# Side-chain replacements in a minibinder against IWS1

The target is the TFIIS N-terminal domain of transcription factor IWS1 from Cryptococcus neoformans var. neoformans serotype D.

Target sequence: EAVKRWLEPLPDKSLPSVGIQKAIFEVLPKMDLDTTTLKECRLGPIVLFYTKTKRVTPAINRQADALVQAWSRPIIKR

Starting binder sequence: PSMEDYARMMRAAFVRVARETRSPRVRRYARRLRDMVDRMLRGEEVDFDLVIPVNTQAILDSSKLSTQMALMQQLANLDRVMKMAAQ

Here is the predicted structure of the unmutated complex.
């Protein structure tokens, strides 16, 4: 899906610019994505990578971690 | 694809959103984004710190997932433009 491509390293292995990363992590929790859409986009593994990588800022690490936790709750509710 | 190619793809997407949305607020944001892309295409310096939040707000104000996804794609295109401009 297109969303997954936004966060994945490009073929040259570069990550998105910090500003773009911030915008994506600001928007994702506010988009009303259900569990099926999250699975189809395969966003879980990519966001988990962002919680662990040192190639991003600590703020991005925190936002990614919060998002993983929030997405785990919607699976239970839906 | 060149920087101009990505900018033209962005412009086309913003024009389409502005034409198809039923939300006056989303239409206004899409037109502002189109105008900013037109400045890029004229070779003018564009403040990317302004473009990103306008695109983000358009996504947040849209109630239609297809529109949100289309605008999210433009963040990826914007990233390519920003990286090429930095070289």
């Amino acid at each position: 899906e297109a969303v997954k491509r936004w966060l994945e390293p490009l073929p040259d292995k570069s990550l998105p610019s910090v500003g773009i990363q911030k915008a994506i992590f600001e928007v994702l929790p506010k988009m009303d994505l259900d569990t099926t859409t999250l699975k189809e986009c395969r966003l879980g593994p990519i966001v988990l990578f962002y919680t662990k990588t040192k190639r991003v800022t600590p703020a991005i690490n925190r936002q990614a971690d919060a998002l993983v936790q929030a997405w785990s709750r919607p699976i239970i509710k839906r | 694809p060149s920087m101009e190619d990505y900018a033209r793809m962005m412009r086309a997407a913003f024009v389409r959103v502005a034409r198809e949305t039923r939300s006056p607020r989303v239409r206004r944001y899409a037109r502002r984004l189109r105008d900013m892309v037109d400045r890029m295409l004229r070779g003018e310096e564009v403040d990317f710190d302004l473009v990103i939040p306008v695109n983000t707000q358009a996504i947040l104000d849209s109630s239609k997932l297809s529109t949100q996804m289309a605008l999210m794609q433009q963040l990826a295109n914007l990233d390519r433009v920003m990286k090429m401009a930095a070289q």

All structures and binding outcomes here are computed rather than measured.

1. Judged against the starting design, the first incumbent, M69Y+M72V+Q73Y confers diminished predicted binding. The binder's fourth helix gains two aromatic rings and a branched valine. Neither design docks convincingly, so contacts cannot explain the difference.

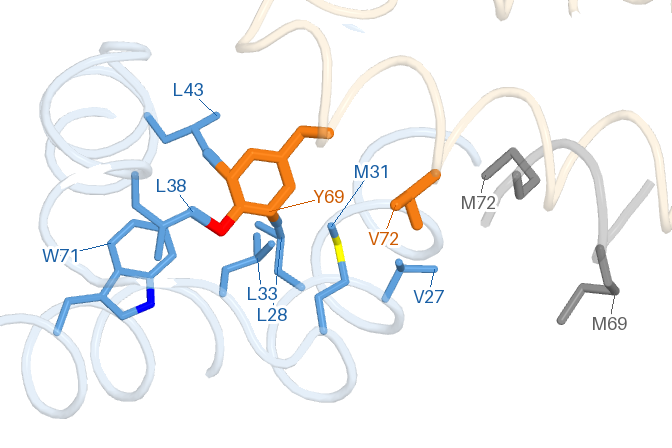
M69Y+M72V near target V27, L28 and M31, with the old binder overlaid on the new pose, old side chains gray, new ones orange and target residues blue. Throughout, dashed lines are the polar contacts of just the one model drawn; the description keeps to bonds found in a majority of the models.

2. Given I59A+M72L, predicted binding drops. A side chain shrinks in helix 3 and leucine replaces flexible methionine in helix 4, but the binder's placement remains uncertain.

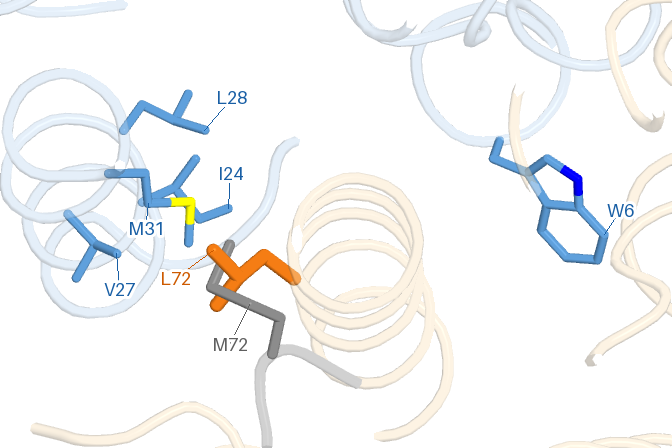
M72L with target W6, I24, V27, L28 and M31.

3. The binder receives Y29K+M72L, and the computed outcome is a decline in binding. Leucine now accompanies a positive charge in helix 2, and no dependable interface emerges.

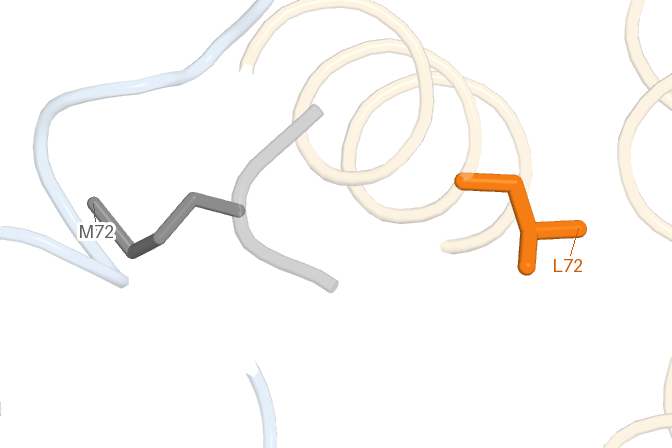
M72L with the binders overlaid and no target residue near enough to draw.

4. The Q73F+L75V variant is predicted to bind worse than the incumbent. Helix 4 trades a polar amide for a ring and leucine for the less helix-friendly valine, without settling on the target.

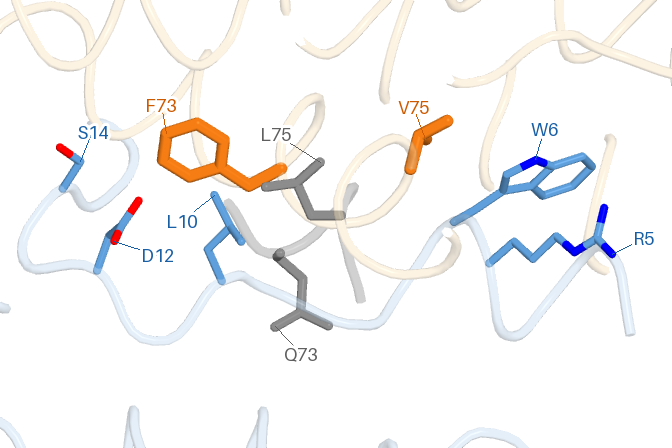
Q73F+L75V, binders overlaid, near target R5, W6 and L10.

5. A76W+D79F+K83S leaves the modelled hold on the target looser. Helix 4 loses two charges and gains aromatic bulk, but the docking is too doubtful to show why this hurts.

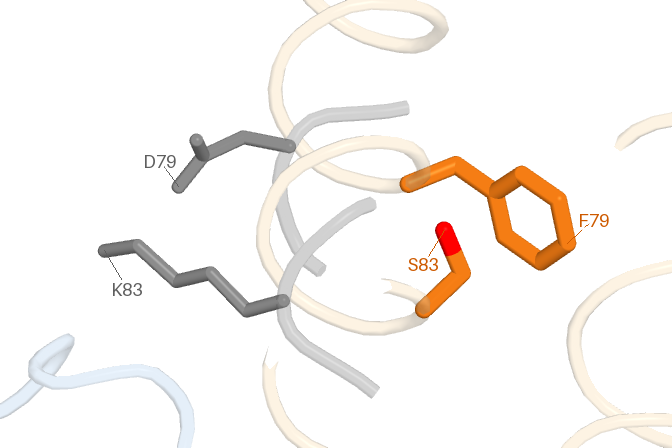
D79F+K83S, binders overlaid, with no target residue in drawing range.

6. Against the incumbent, M69I+M72L+R80S confers weaker predicted binding. Helix 4 exchanges two methionines for branched side chains and loses an arginine, and its position stays unresolved.

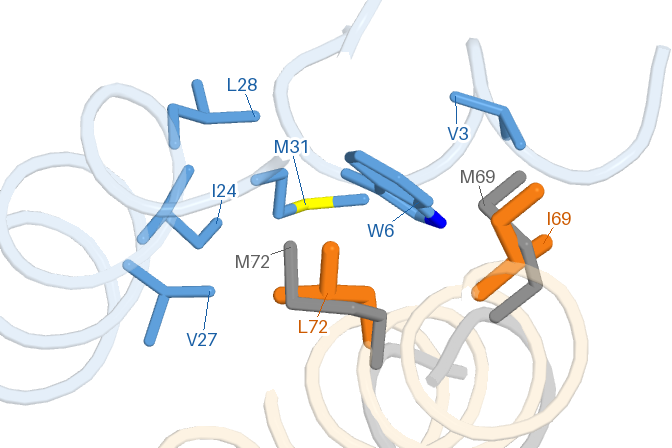
M69I+M72L with target V3, W6, V27 and M31.

7. With L50E+M72L, expected binding falls. Helix 3 gains an acid in place of a hydrophobic residue, and again there are no trustworthy contacts to interpret.

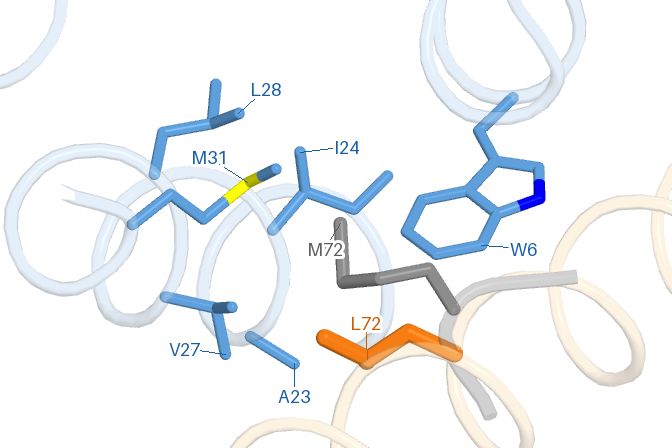
M72L beside target W6, A23, I24 and M31.

8. The change is M69L+M72L, and the predicted result is a decline. Both replacements keep helix 4 hydrophobic, yet the pair yields no clear binding mode.

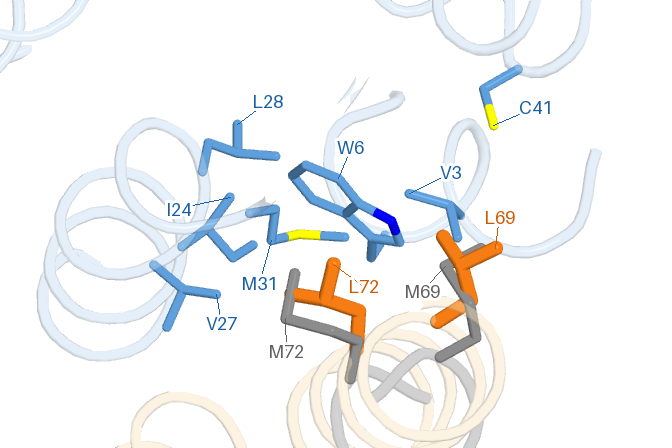
M69L+M72L with target V3, W6, M31 and C41.

9. The Q73K+L75R variant has worse computed binding than the incumbent. Helix 4 gains two positive charges, one at the expense of a leucine, and still has no reliable site.

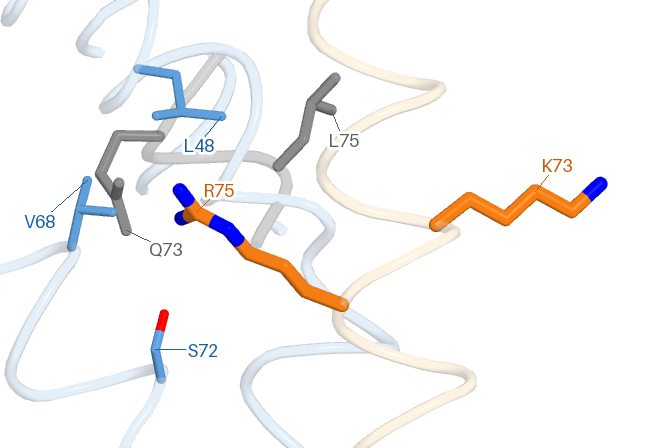
Q73K+L75R, binders overlaid, near target L48, V68 and S72.

10. M72S+Q73Y loosens the predicted hold. Position 72 becomes small and polar and its neighbor aromatic, with the docking still uncertain. The starting design remains the incumbent.

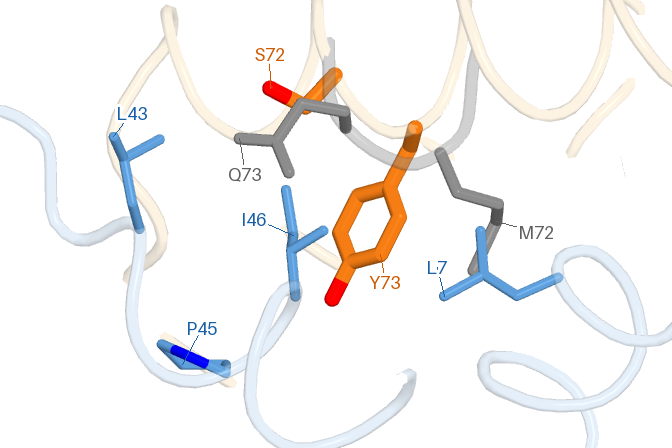
M72S+Q73Y, binders overlaid, near target L7, L43, P45 and I46.

11. Judged against the incumbent, N55L+M72L confers improved predicted binding, and both replacements are carried forward. The binder now has a credible placement, with L72 against target W6 and M31, nonpolar partners that suit leucine. Binder L55, in helix 3, makes no consistent target contact. Since M72L loses with all its earlier companions, L55 may help indirectly, perhaps by steadying the helix, though neither replacement is tested alone.

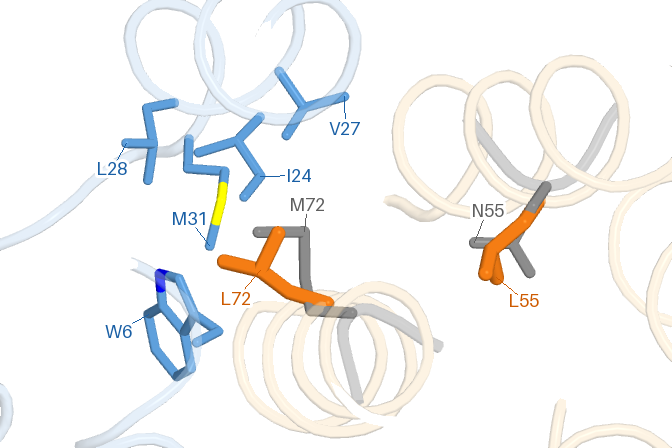
N55L+M72L with target W6, I24, V27, L28 and M31.

12. Given L60T+Q73L+K83W, modelled binding drops. In helix 3, binder L60 lies against target E26, V27 and K30, whereas the shorter threonine reaches only K30. In helix 4, K83 touches target loop residues L10 and P16 and hydrogen-bonds to S14 and the L15 backbone; tryptophan keeps none of this. Position 73 extends its reach from target A2 to V3 and W6 as well, and contacts shift elsewhere, but the losses apparently outweigh the gains.

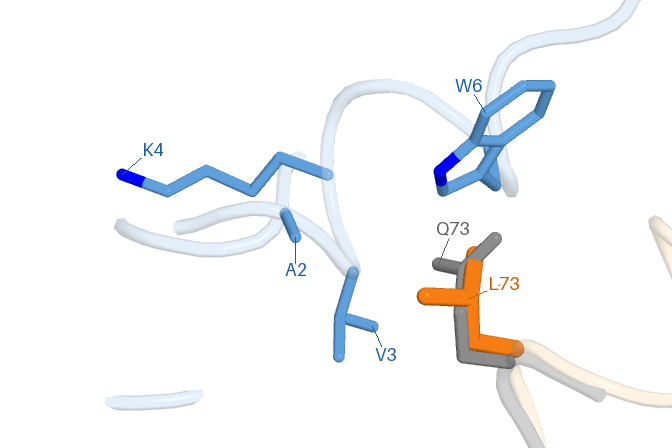
Q73L with target A2, V3, K4 and W6.

13. The binder receives Q73Y+L75W, and the predicted outcome is a steep decline. In the incumbent, Q73 and L75 rest on target A2 and A23, respectively. With rings at both positions the binder no longer docks reliably, which suggests too little room for them.

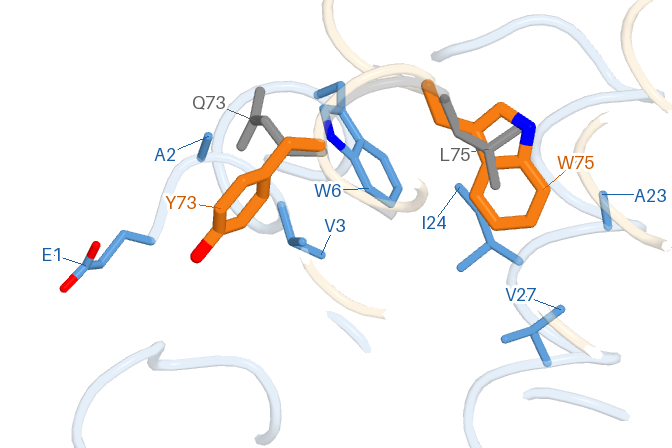
Q73Y+L75W with target A2, W6, A23 and I24.

14. The R42N+I59A variant is predicted to bind far better and becomes the incumbent. Position 42, in helix 2, has no stable target contact before or after, while A59 keeps isoleucine's contact with target V27. Binder L72 now reaches V27 too, Q73 hydrogen-bonds to target W6, and M69 moves from target M31 to T37, although K83 loses its bond to target S14. Alanine may let helix 4 seat more closely. If so, the benefit depends on context, since I59A also appears in losing variant 2, which lacks N55L and R42N.

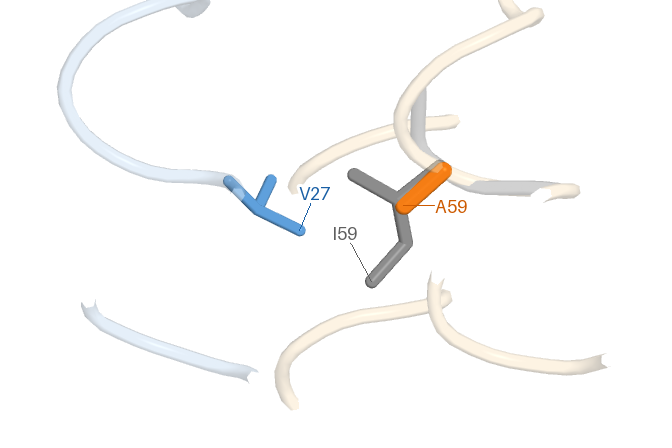
I59A beside target V27.

15. M9E+Y29K+A58L leaves the predicted hold slightly tighter, and all three are kept. They lie in helices 1, 2 and 3, and none engages the target steadily in either form. Contacts do not explain this small gain.

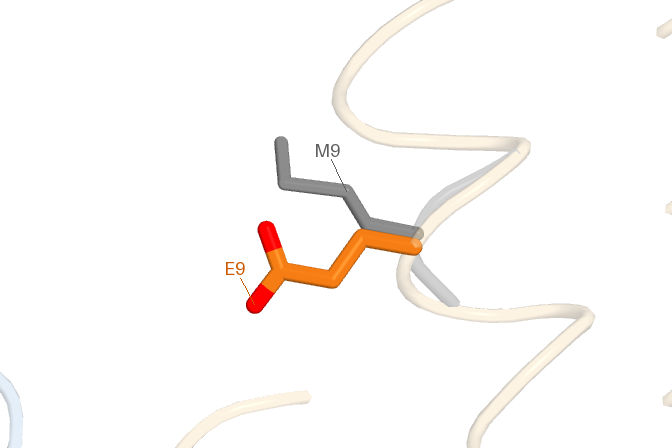
M9E, with no target residue close enough to show.

16. Against the incumbent, R19E+M69L confers greatly diminished predicted binding. The charge reversal in helix 1 involves no lasting target contact. Binder M69 touches target W6 and T37, whereas leucine meets E1, V3 and M31 instead. Among other shifts, binder L72 loses target I24. Branching at 69 may disturb the fit, though R19E could also contribute.

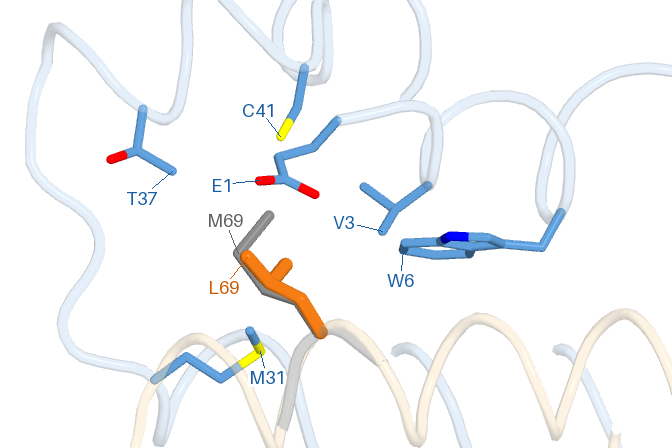
M69L with target E1, V3, W6, M31 and T37.

17. With D79N+R80A, computed binding drops sharply. Binder D79 hydrogen-bonds to both the backbone and side chain of target S17. Asparagine still packs against target P16 and I20 but keeps only the backbone bond. Alanine gives up R80's contact with target L10, and binder K83 loses its bond to the target L15 backbone. Weaker anchoring to this loop probably outweighs the packing gained elsewhere.

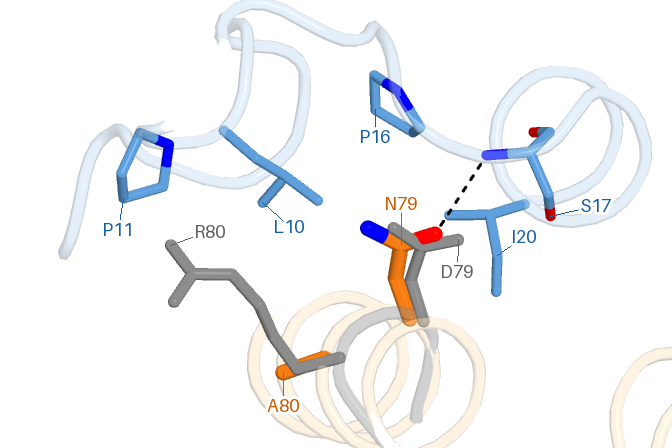
D79N+R80A with target L10, P16, S17 and I20.

18. The change is L60Y+M69Y, and the expected result is a large decline in binding. Binder Y60, like threonine earlier, retains target K30 but loses E26 and V27, suggesting that leucine's shape matters there. Binder Y69 keeps target W6 and exchanges T37 for V3 and M31. Binder L78 and M82 both leave target I20, and binder R80 approaches the like-charged target R5. The rings may push helix 4 out of position.

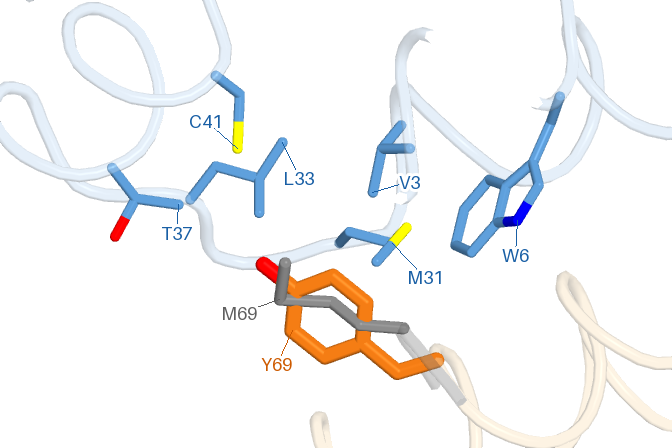
M69Y with target V3, W6, M31 and T37.

The best design overall is variant 15, which carries M9E+Y29K+R42N+N55L+A58L+I59A+M72L. It is predicted to bind far better than the start, and its interface is modelled with moderate confidence.

Final binder sequence: PSMEDYAREMRAAFVRVARETRSPRVRRKARRLRDMVDRMLNGEEVDFDLVIPVLTQLALDSSKLSTQMALLQQLANLDRVMKMAAQ

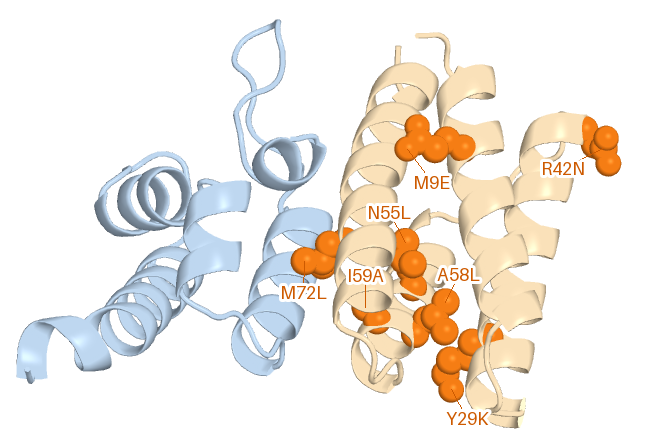
The whole final complex, with the target pale blue, the binder pale orange and side chains that differ from the start as orange spheres.

The predictions favor a binder that lays a mostly aliphatic face of helix 4 along the target. Binder L72 is central, touching target W6, I24, V27, L28 and M31, and L65, L75, A76, L78 and M82 extend that face. Flexible methionine appears to suit position 69, and glutamine at 73 supplies a hydrogen bond to target W6. Helix 3 adds I52, T56, a small residue at 59 and leucine at 60, with L55 possibly helping indirectly.

At the target loop from L10 to S17, the predictions favor charged binder side chains: aspartate at 79 to accept hydrogen bonds, arginine at 80 to reach target L10, and lysine at 83 to bond with the backbone. They disfavor removing these anchors, shortening L60, or placing aromatic rings at 60, 69, 73, 75 or 83. Because every variant combines replacements, each of these single-position preferences remains an inference.